The binder covered a patch of a bacterial DUF6527 family protein made of a short strand, the loops at either end of it, and neighboring hydrophobic side chains. The starting design, a 68-residue minibinder, laid an extended segment along that strand and rested a helix beside it. All structures and binding effects described here came from prediction, and none was measured.

Target sequence: MATTLKPKLQFQHVFTTTIPSKLENNTLYISIPYNTVLHKCACGCGEEVSTPLSPTDWKLTYNGESVTLYPSIGNWSYKCRSHYWIREDRIEWADDWSEKQIIESRKLDEQIKKQHRADAENKITIEKNQKKKGLKQFLKDLFK

Starting binder: QRRYRRRRAPVILQEIIAKASPEETLELIRLVRLARREGTEKYEPEYRAIRERIGLEPSLEALFAPVQ

This is the structural model for those sequences.
């Protein structure tokens, strides 16, 4: 049964009325007043992702221990173009993206081992950041 | 315990958020978390008080009953 834990990336979830100015990696910020979830892209690129919670957008469920978002999250406007589900606080990569991620992660691992592995937070390759500043500022203005 | 871990009925937070104030939503979330860890009986009275005010149907015990 340990093999059912193949997804390696686990998030924490935080139910909150305010969003911090700096998001921590691997954390889902569930904003109660604004019905949205914010997180930094699971691929490690540093982009901030917002998933509105509405009957026509994302459905959030909680079982007393973990949260699940449905449907999947496709970050196609970002360079990483990551695609995943968040199920019970874990990232489940979409099939086509998870194969690409595995290949790139192995290439990155080789590069990191040549230099050194001082930055554990960069195990997952981070490509480029876009819209991060604008979105974060927009959400801050809404929460004020 | 060798039994497959009891399936926990998920709470659909959109329905709670639509009916409850932010403060009530956070309190319900806290109660669900505590009930999962410590058992439903201890927290049922507080949960019921909020549930009845906002018209939420499932009791804590129902939320943690086996899922069909």
């Amino acid at each position: 049964m340990a093999t059912t834990l193949k997804p390696k990336l686990q998030f924490q979830h935080v139910f909150t009325t305010t969003i911090p100015s700096k998001l921590e990696n691997n954390t889902l910020y569930i904003s109660i007043p604004y019905n949205t979830v914010l997180h930094k892209c699971a691929c490690g690129c540093g982009e901030e992702v917002s998933t509105p919670l509405s009957p026509t957008d994302w459905k959030l469920t909680y079982n007393g221990e973990s949260v699940t978002l449905y449907p999947s999250i496709g970050n196609w406007s970002y360079k990483c173009r990551s695609h995943y589900w968040i199920r019970e606080d874990r990232i489940e990569w979409a099939d086509d993206w998870s194969e690409k991620q595995i290949i790139e992660s192995r290439k990155l691992d080789e590069q990191i081992k040549k230099q050194h592995r001082a930055d554990a937070e960069n195990k997952i390759t981070i490509e480029k950041n876009q819209k991060k500043k604008g979105l974060k500022q927009f959400l801050k203005d809404l929460f004020k | 315990q060798r039994r497959y871990r009891r399936r926990r009925a998920p709470v659909i937070l959109q329905e709670i958020i639509a009916k409850a104030s932010p403060e009530e939503t956070l309190e319900l979330i806290r109660l669900v978390r505590l009930a999962r860890r410590e058992g439903t009986e201890k927290y049922e009275p507080e949960y019921r008080a909020i549930r009845e005010r906002i018209g939420l149907e499932p009791s804590l015990e129902a939320l943690f009953a086996p899922v069909q």

Every replacement was made in the binder, and each variant was compared with the working design, the best obtained up to that point.

The first variant combined p.Leu13Gly and p.Arg36Gln. Leu13 had packed against target Phe15, Leu60 and Tyr62 and hydrogen-bonded to the Leu60 backbone, while Arg36 had formed a salt bridge with target Glu65. The pair was predicted to diminish binding, and no reliable pose emerged. Glycine may have loosened the loop just as glutamine removed the charge pairing.

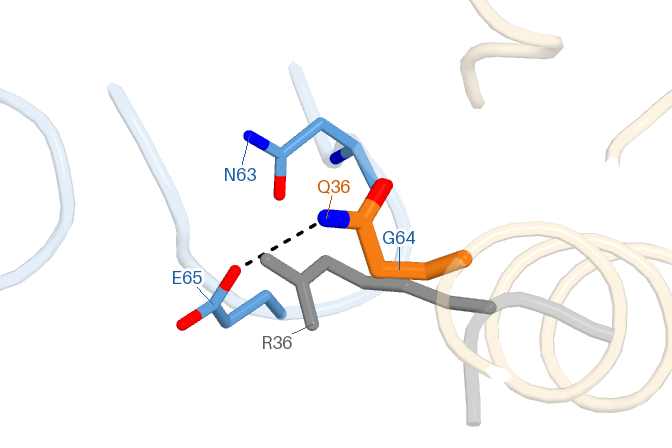
Binder p.Arg36Gln near target Asn63, Gly64 and Glu65, with the old side chain gray, the new one orange and target residues blue. Only one of the repeated predictions is pictured each time, with dashes for its possible hydrogen bonds; a bond that most other predictions lack is treated as absent in the text.

Next, p.Leu13Phe enlarged the same hydrophobic side chain, and p.Arg33Ala removed a hydrogen bond to target Tyr62. Predicted binding was essentially unchanged, so the starting design stayed. Phe13 kept the backbone bond and reached target Phe15, Ile30, Ile32, Leu53 and Leu60, whereas Ala33 only grazed Tyr62 and Gly64. Added packing may have offset the lost bond.

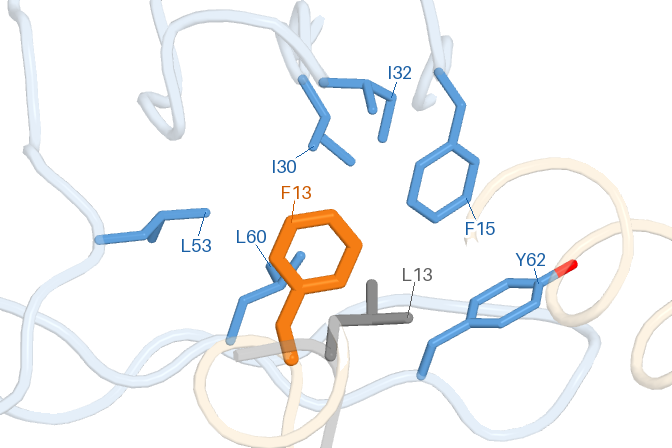
Binder p.Leu13Phe among target Phe15, Ile30, Ile32, Leu53, Leu60 and Tyr62.

With p.Arg8Gln and p.Gln14Met, a variant altered an arginine paired with target Glu65 and a glutamine that touched target Lys59 and bonded to the Leu60 backbone. The modelled interface held level, and neither replacement was kept. Gln8 had no lasting contact, while Met14 lay against target Leu53, Ser54, Pro55 and Lys59, perhaps substituting nonpolar contact for polar bonds.

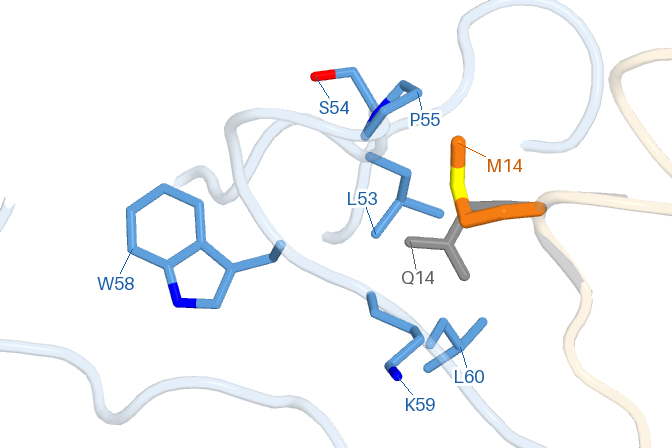
Binder p.Gln14Met beside target Leu53, Ser54, Pro55, Lys59 and Leu60.

The replacements p.Ile12Leu and p.Leu26Arg changed residues resting on target Lys59 and Ile32, respectively. The result was a predicted loss. Leu12 still met Lys59, but Arg26 hardly reached Ile32, suggesting that a charged side chain was a poor partner for this hydrophobic spot.

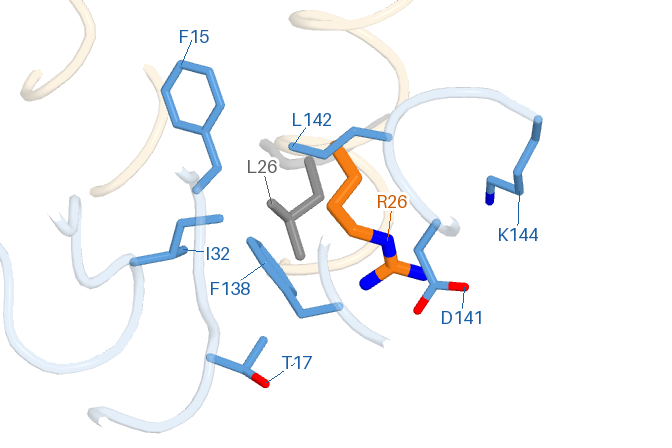
Binder p.Leu26Arg with nearby target residues including Phe15, Thr17 and Ile32.

Another variant joined p.Ile17Gln, at a residue brushing target Ile32 and Asn35, with p.Leu26Pro, at the leucine against Ile32. The modelled interface deteriorated sharply, leaving no dependable pose. Proline lacks the amide hydrogen that a helix needs and may have distorted the binder's second helix, although the polar Gln17 could also have contributed.

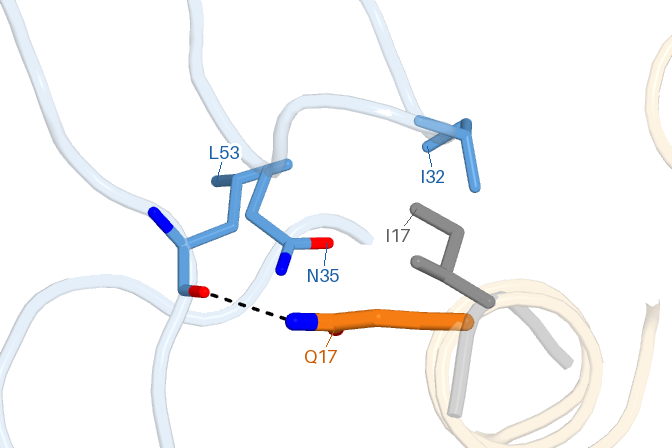
Binder p.Ile17Gln near target Ile32, Asn35 and Leu53.

In p.Arg33Asn with p.Phe64Asn, the old arginine had hydrogen-bonded to target Tyr62 and the phenylalanine had skimmed target Asn63. This combination was predicted to weaken binding. Asn33 made only glancing contact with Tyr62 and Gly64, and Asn64 had no consistent partner. Since the Ala33 variant had also lost the bond without an overall cost, the missing Phe13 compensation or the loss of Phe64 may have mattered.

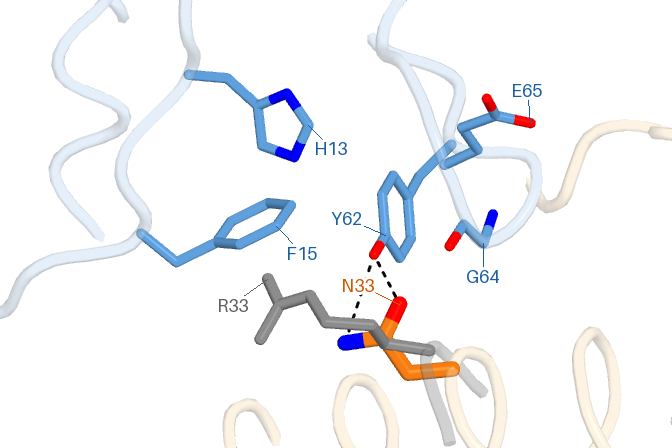
Binder p.Arg33Asn near target Phe15, Tyr62, Gly64 and Glu65.

The pair p.Val11Ile and p.Leu13Thr changed the residues whose backbones bonded to target Tyr62 and Leu60, including the leucine packed against Phe15. It was predicted to boost binding and became the working design. Ile11 lay against target Asn63, and Thr13 scarcely met Leu60. The backbone bonds each moved along one residue, so binder Ile12 now paired with Tyr62, also packing against it, and Gln14 paired with Leu60. Binder Pro10 and Ile12 gave up their packing on target Thr61 and Lys59. The new register probably fitted the strand better, though neither replacement could be credited alone.

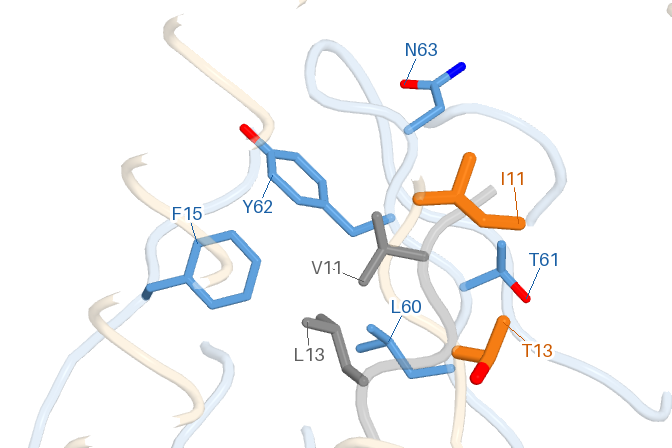
Binder p.Val11Ile and p.Leu13Thr along target Phe15, Leu60, Thr61, Tyr62 and Asn63.

On that background, p.Pro10His replaced a residue barely meeting target Asn63, and p.Ile29Trp replaced one seated on target Phe15 and Tyr62. A predicted loss followed. The pose shifted: His10 hydrogen-bonded to target Thr61, Trp29 additionally reached Ile32 and Leu60, and Thr13 bonded to the Tyr62 backbone. However, binder Ile11 left Asn63 and Ile12 lost its hold on Tyr62, so the extra contacts apparently came at the expense of the new register.

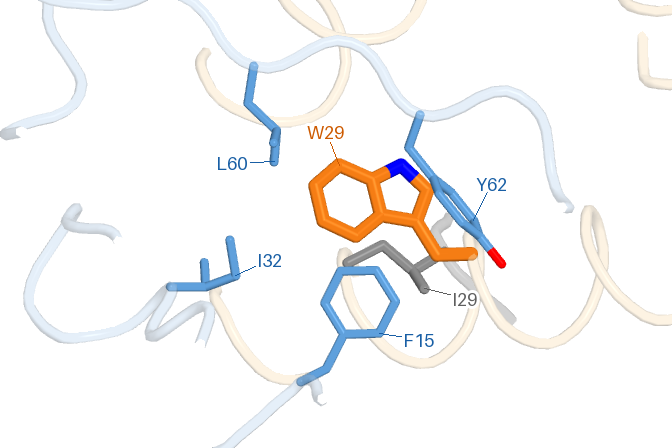
Binder p.Ile29Trp against target Phe15, Ile32, Leu60 and Tyr62.

The same Ile29 was changed by p.Ile29Asn, together with p.Leu26Val at a residue now only lightly touching target Ile32. The predicted loss was large, and the binder could not be placed with confidence. A small polar amide would poorly cover the aromatic rings of target Phe15 and Tyr62, and valine may also have weakened the helix.

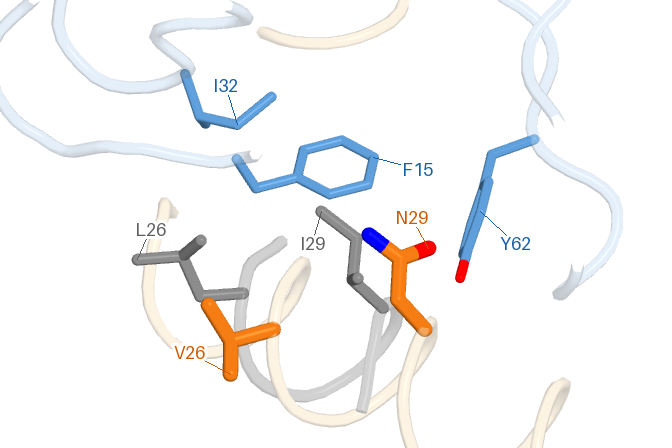
Binder p.Ile29Asn and p.Leu26Val, overlaid on the working design's pose, near target Phe15, Ile32 and Tyr62.

The replacements p.Leu60Met and p.Leu63Tyr affected binder loop residues with no persistent target contact. The modelled interface improved, and this variant became the working design. Neither new side chain engaged the target, but binder Arg36 gained packing on target Asn63 and a hydrogen bond to its backbone. Any effect was presumably indirect, perhaps through the binder's own packing.

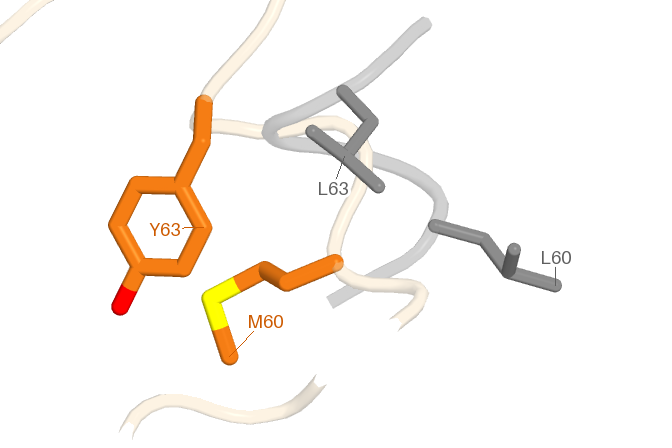
Binder p.Leu60Met and p.Leu63Tyr, with no target residue near enough to draw.

A variant then paired p.Ile11Val, at the residue against target Asn63, with p.Ala62Gly, which lay off the interface. Binding was predicted to diminish. Val11 still touched Asn63 and Gly62 remained clear of the target, so the contacts did not explain the result.

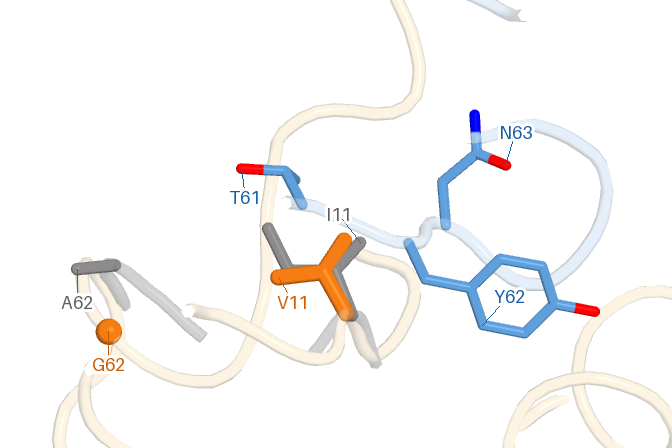
Binder p.Ile11Val and p.Ala62Gly, with target Thr61, Tyr62 and Asn63.

When p.Ile11Val was combined with p.Ser59Val, at another loop residue without a regular target partner, the modelled interface deteriorated. Val11 kept its contact and Val59 made none, but binder Arg36 lost its packing and hydrogen bond with target Asn63, which may account for the decline.

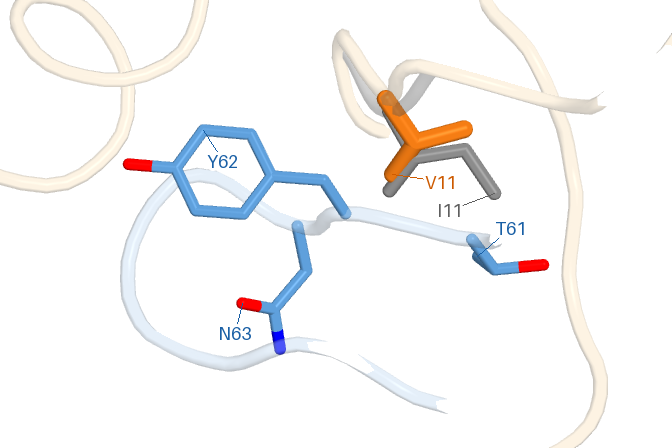
Binder p.Ile11Val beside target Thr61, Tyr62 and Asn63.

The same p.Ile11Val also accompanied p.Glu57Pro, whose glutamate had likewise stayed off the target. This too gave a predicted loss. Val11 touched Asn63, Pro57 had no lasting contact, and Arg36 again released Asn63. The recurring result suggested that isoleucine suited position 11 better, although valine was never tested alone.

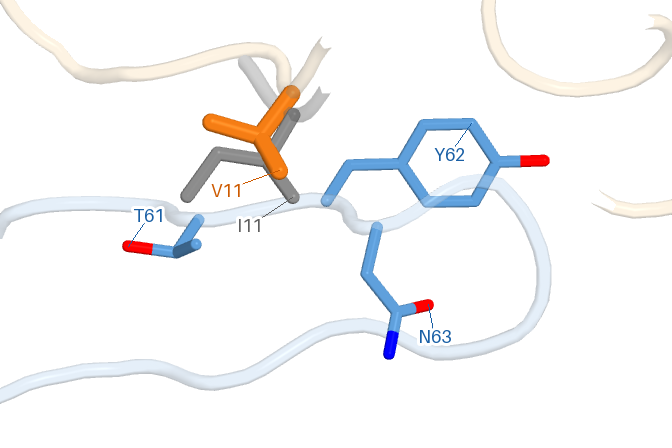
Binder p.Ile11Val, from the Pro57 variant, near target Thr61, Tyr62 and Asn63.

The replacements p.Ile12Lys and p.Arg33Glu changed residues that each packed on and hydrogen-bonded to target Tyr62, with Arg33 also touching Gly64. They were predicted to diminish binding greatly, and no trustworthy pose remained. Lysine would bring charge against the aromatic ring, while glutamate would reverse a charge not far from target Glu65. Either could have been disruptive.

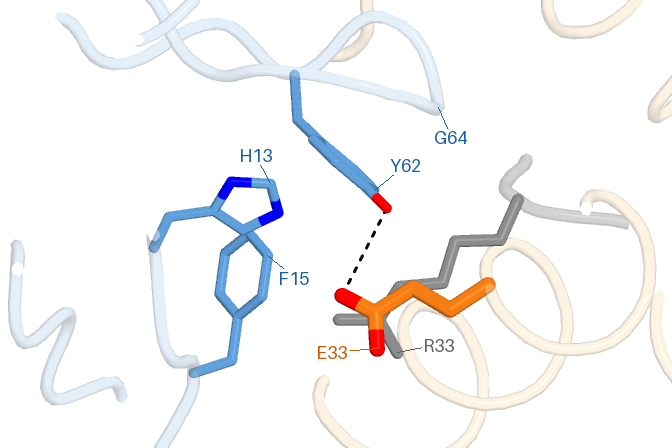
Binder p.Arg33Glu near target His13, Phe15, Tyr62 and Gly64.

In p.Pro22Phe with p.Arg36Gln, the proline had rested on target Pro33, and the arginine had engaged Asn63, Gly64 and Glu65. The modelled interface worsened. Phe22 met target Thr17 and Ile32 instead, and Gln36 hydrogen-bonded to Glu65 but lacked the salt bridge and the Asn63 contacts. Binder Ile11 gained target Thr61, while Ile17 and Ile29 lost Leu60 and Tyr62, respectively. A shorter, neutral side chain probably could not match arginine, though Phe22 may also have unsettled the helix.

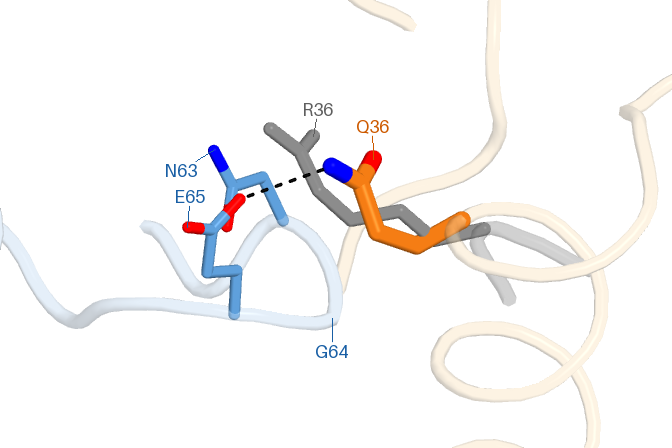
Binder p.Arg36Gln beside target Asn63, Gly64 and Glu65.

A further variant carried p.Gln14Arg and p.Ile17Met. Gln14 had touched target Leu53, Ser54 and Lys59 and bonded to the Leu60 backbone through both main chain and side chain, while Ile17 had packed on Leu60. A large predicted loss resulted. Met17 retained its contact, but Arg14 lost the hydrogen bonds and lay against target Pro55 and Lys59. Broken strand pairing and repulsion from the lysine were plausible causes.

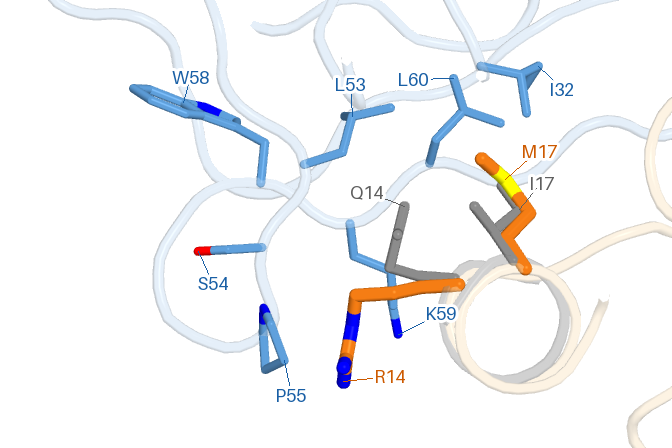
Binder p.Gln14Arg and p.Ile17Met near target Leu53, Ser54, Pro55, Lys59 and Leu60.

The best design overall carried p.Val11Ile, p.Leu13Thr, p.Leu60Met and p.Leu63Tyr. It showed a large predicted gain over the start, with a confidently modelled interface.

Final binder: QRRYRRRRAPIITQEIIAKASPEETLELIRLVRLARREGTEKYEPEYRAIRERIGLEPSMEAYFAPVQ

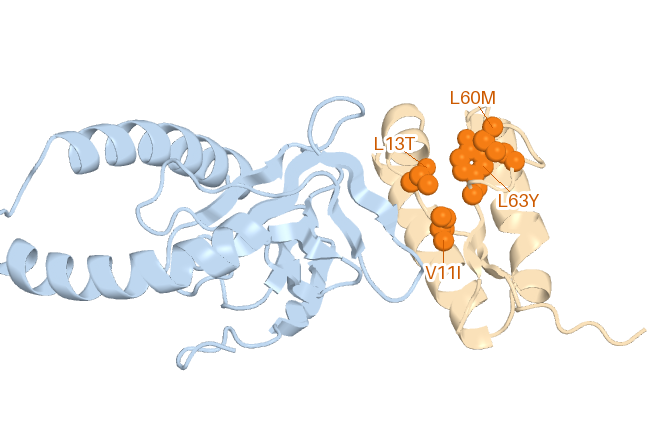
The final complex, with the target pale blue, the binder pale orange and side chains that differ from the start as orange spheres.

The predictions favored a binder that paired its backbone with the target strand, Ile12 to target Tyr62 and Gln14 to target Leu60. That register came with isoleucine at binder position 11, against target Asn63, and threonine at 13. Position 14 was best served by glutamine, whose amide also reached the Leu60 backbone. Aliphatic side chains suited binder positions 12, 17, 29 and 32, covering target Phe15, Leu60 and Tyr62. Arginine was favored at 36, spanning target Asn63 to Glu65, and was retained at 33 against Tyr62. Binder Met60 and Tyr63 were favored together despite lying off the interface.

Because replacements came in pairs, the cautions remained inferences. The predictions argued against glycine at binder position 13, charge at 12, 14 or 26, a negative charge at 33, proline within the second helix, and either a polar or a very bulky residue at 29. Extra side-chain contacts brought no predicted benefit when the backbone pairing was disturbed.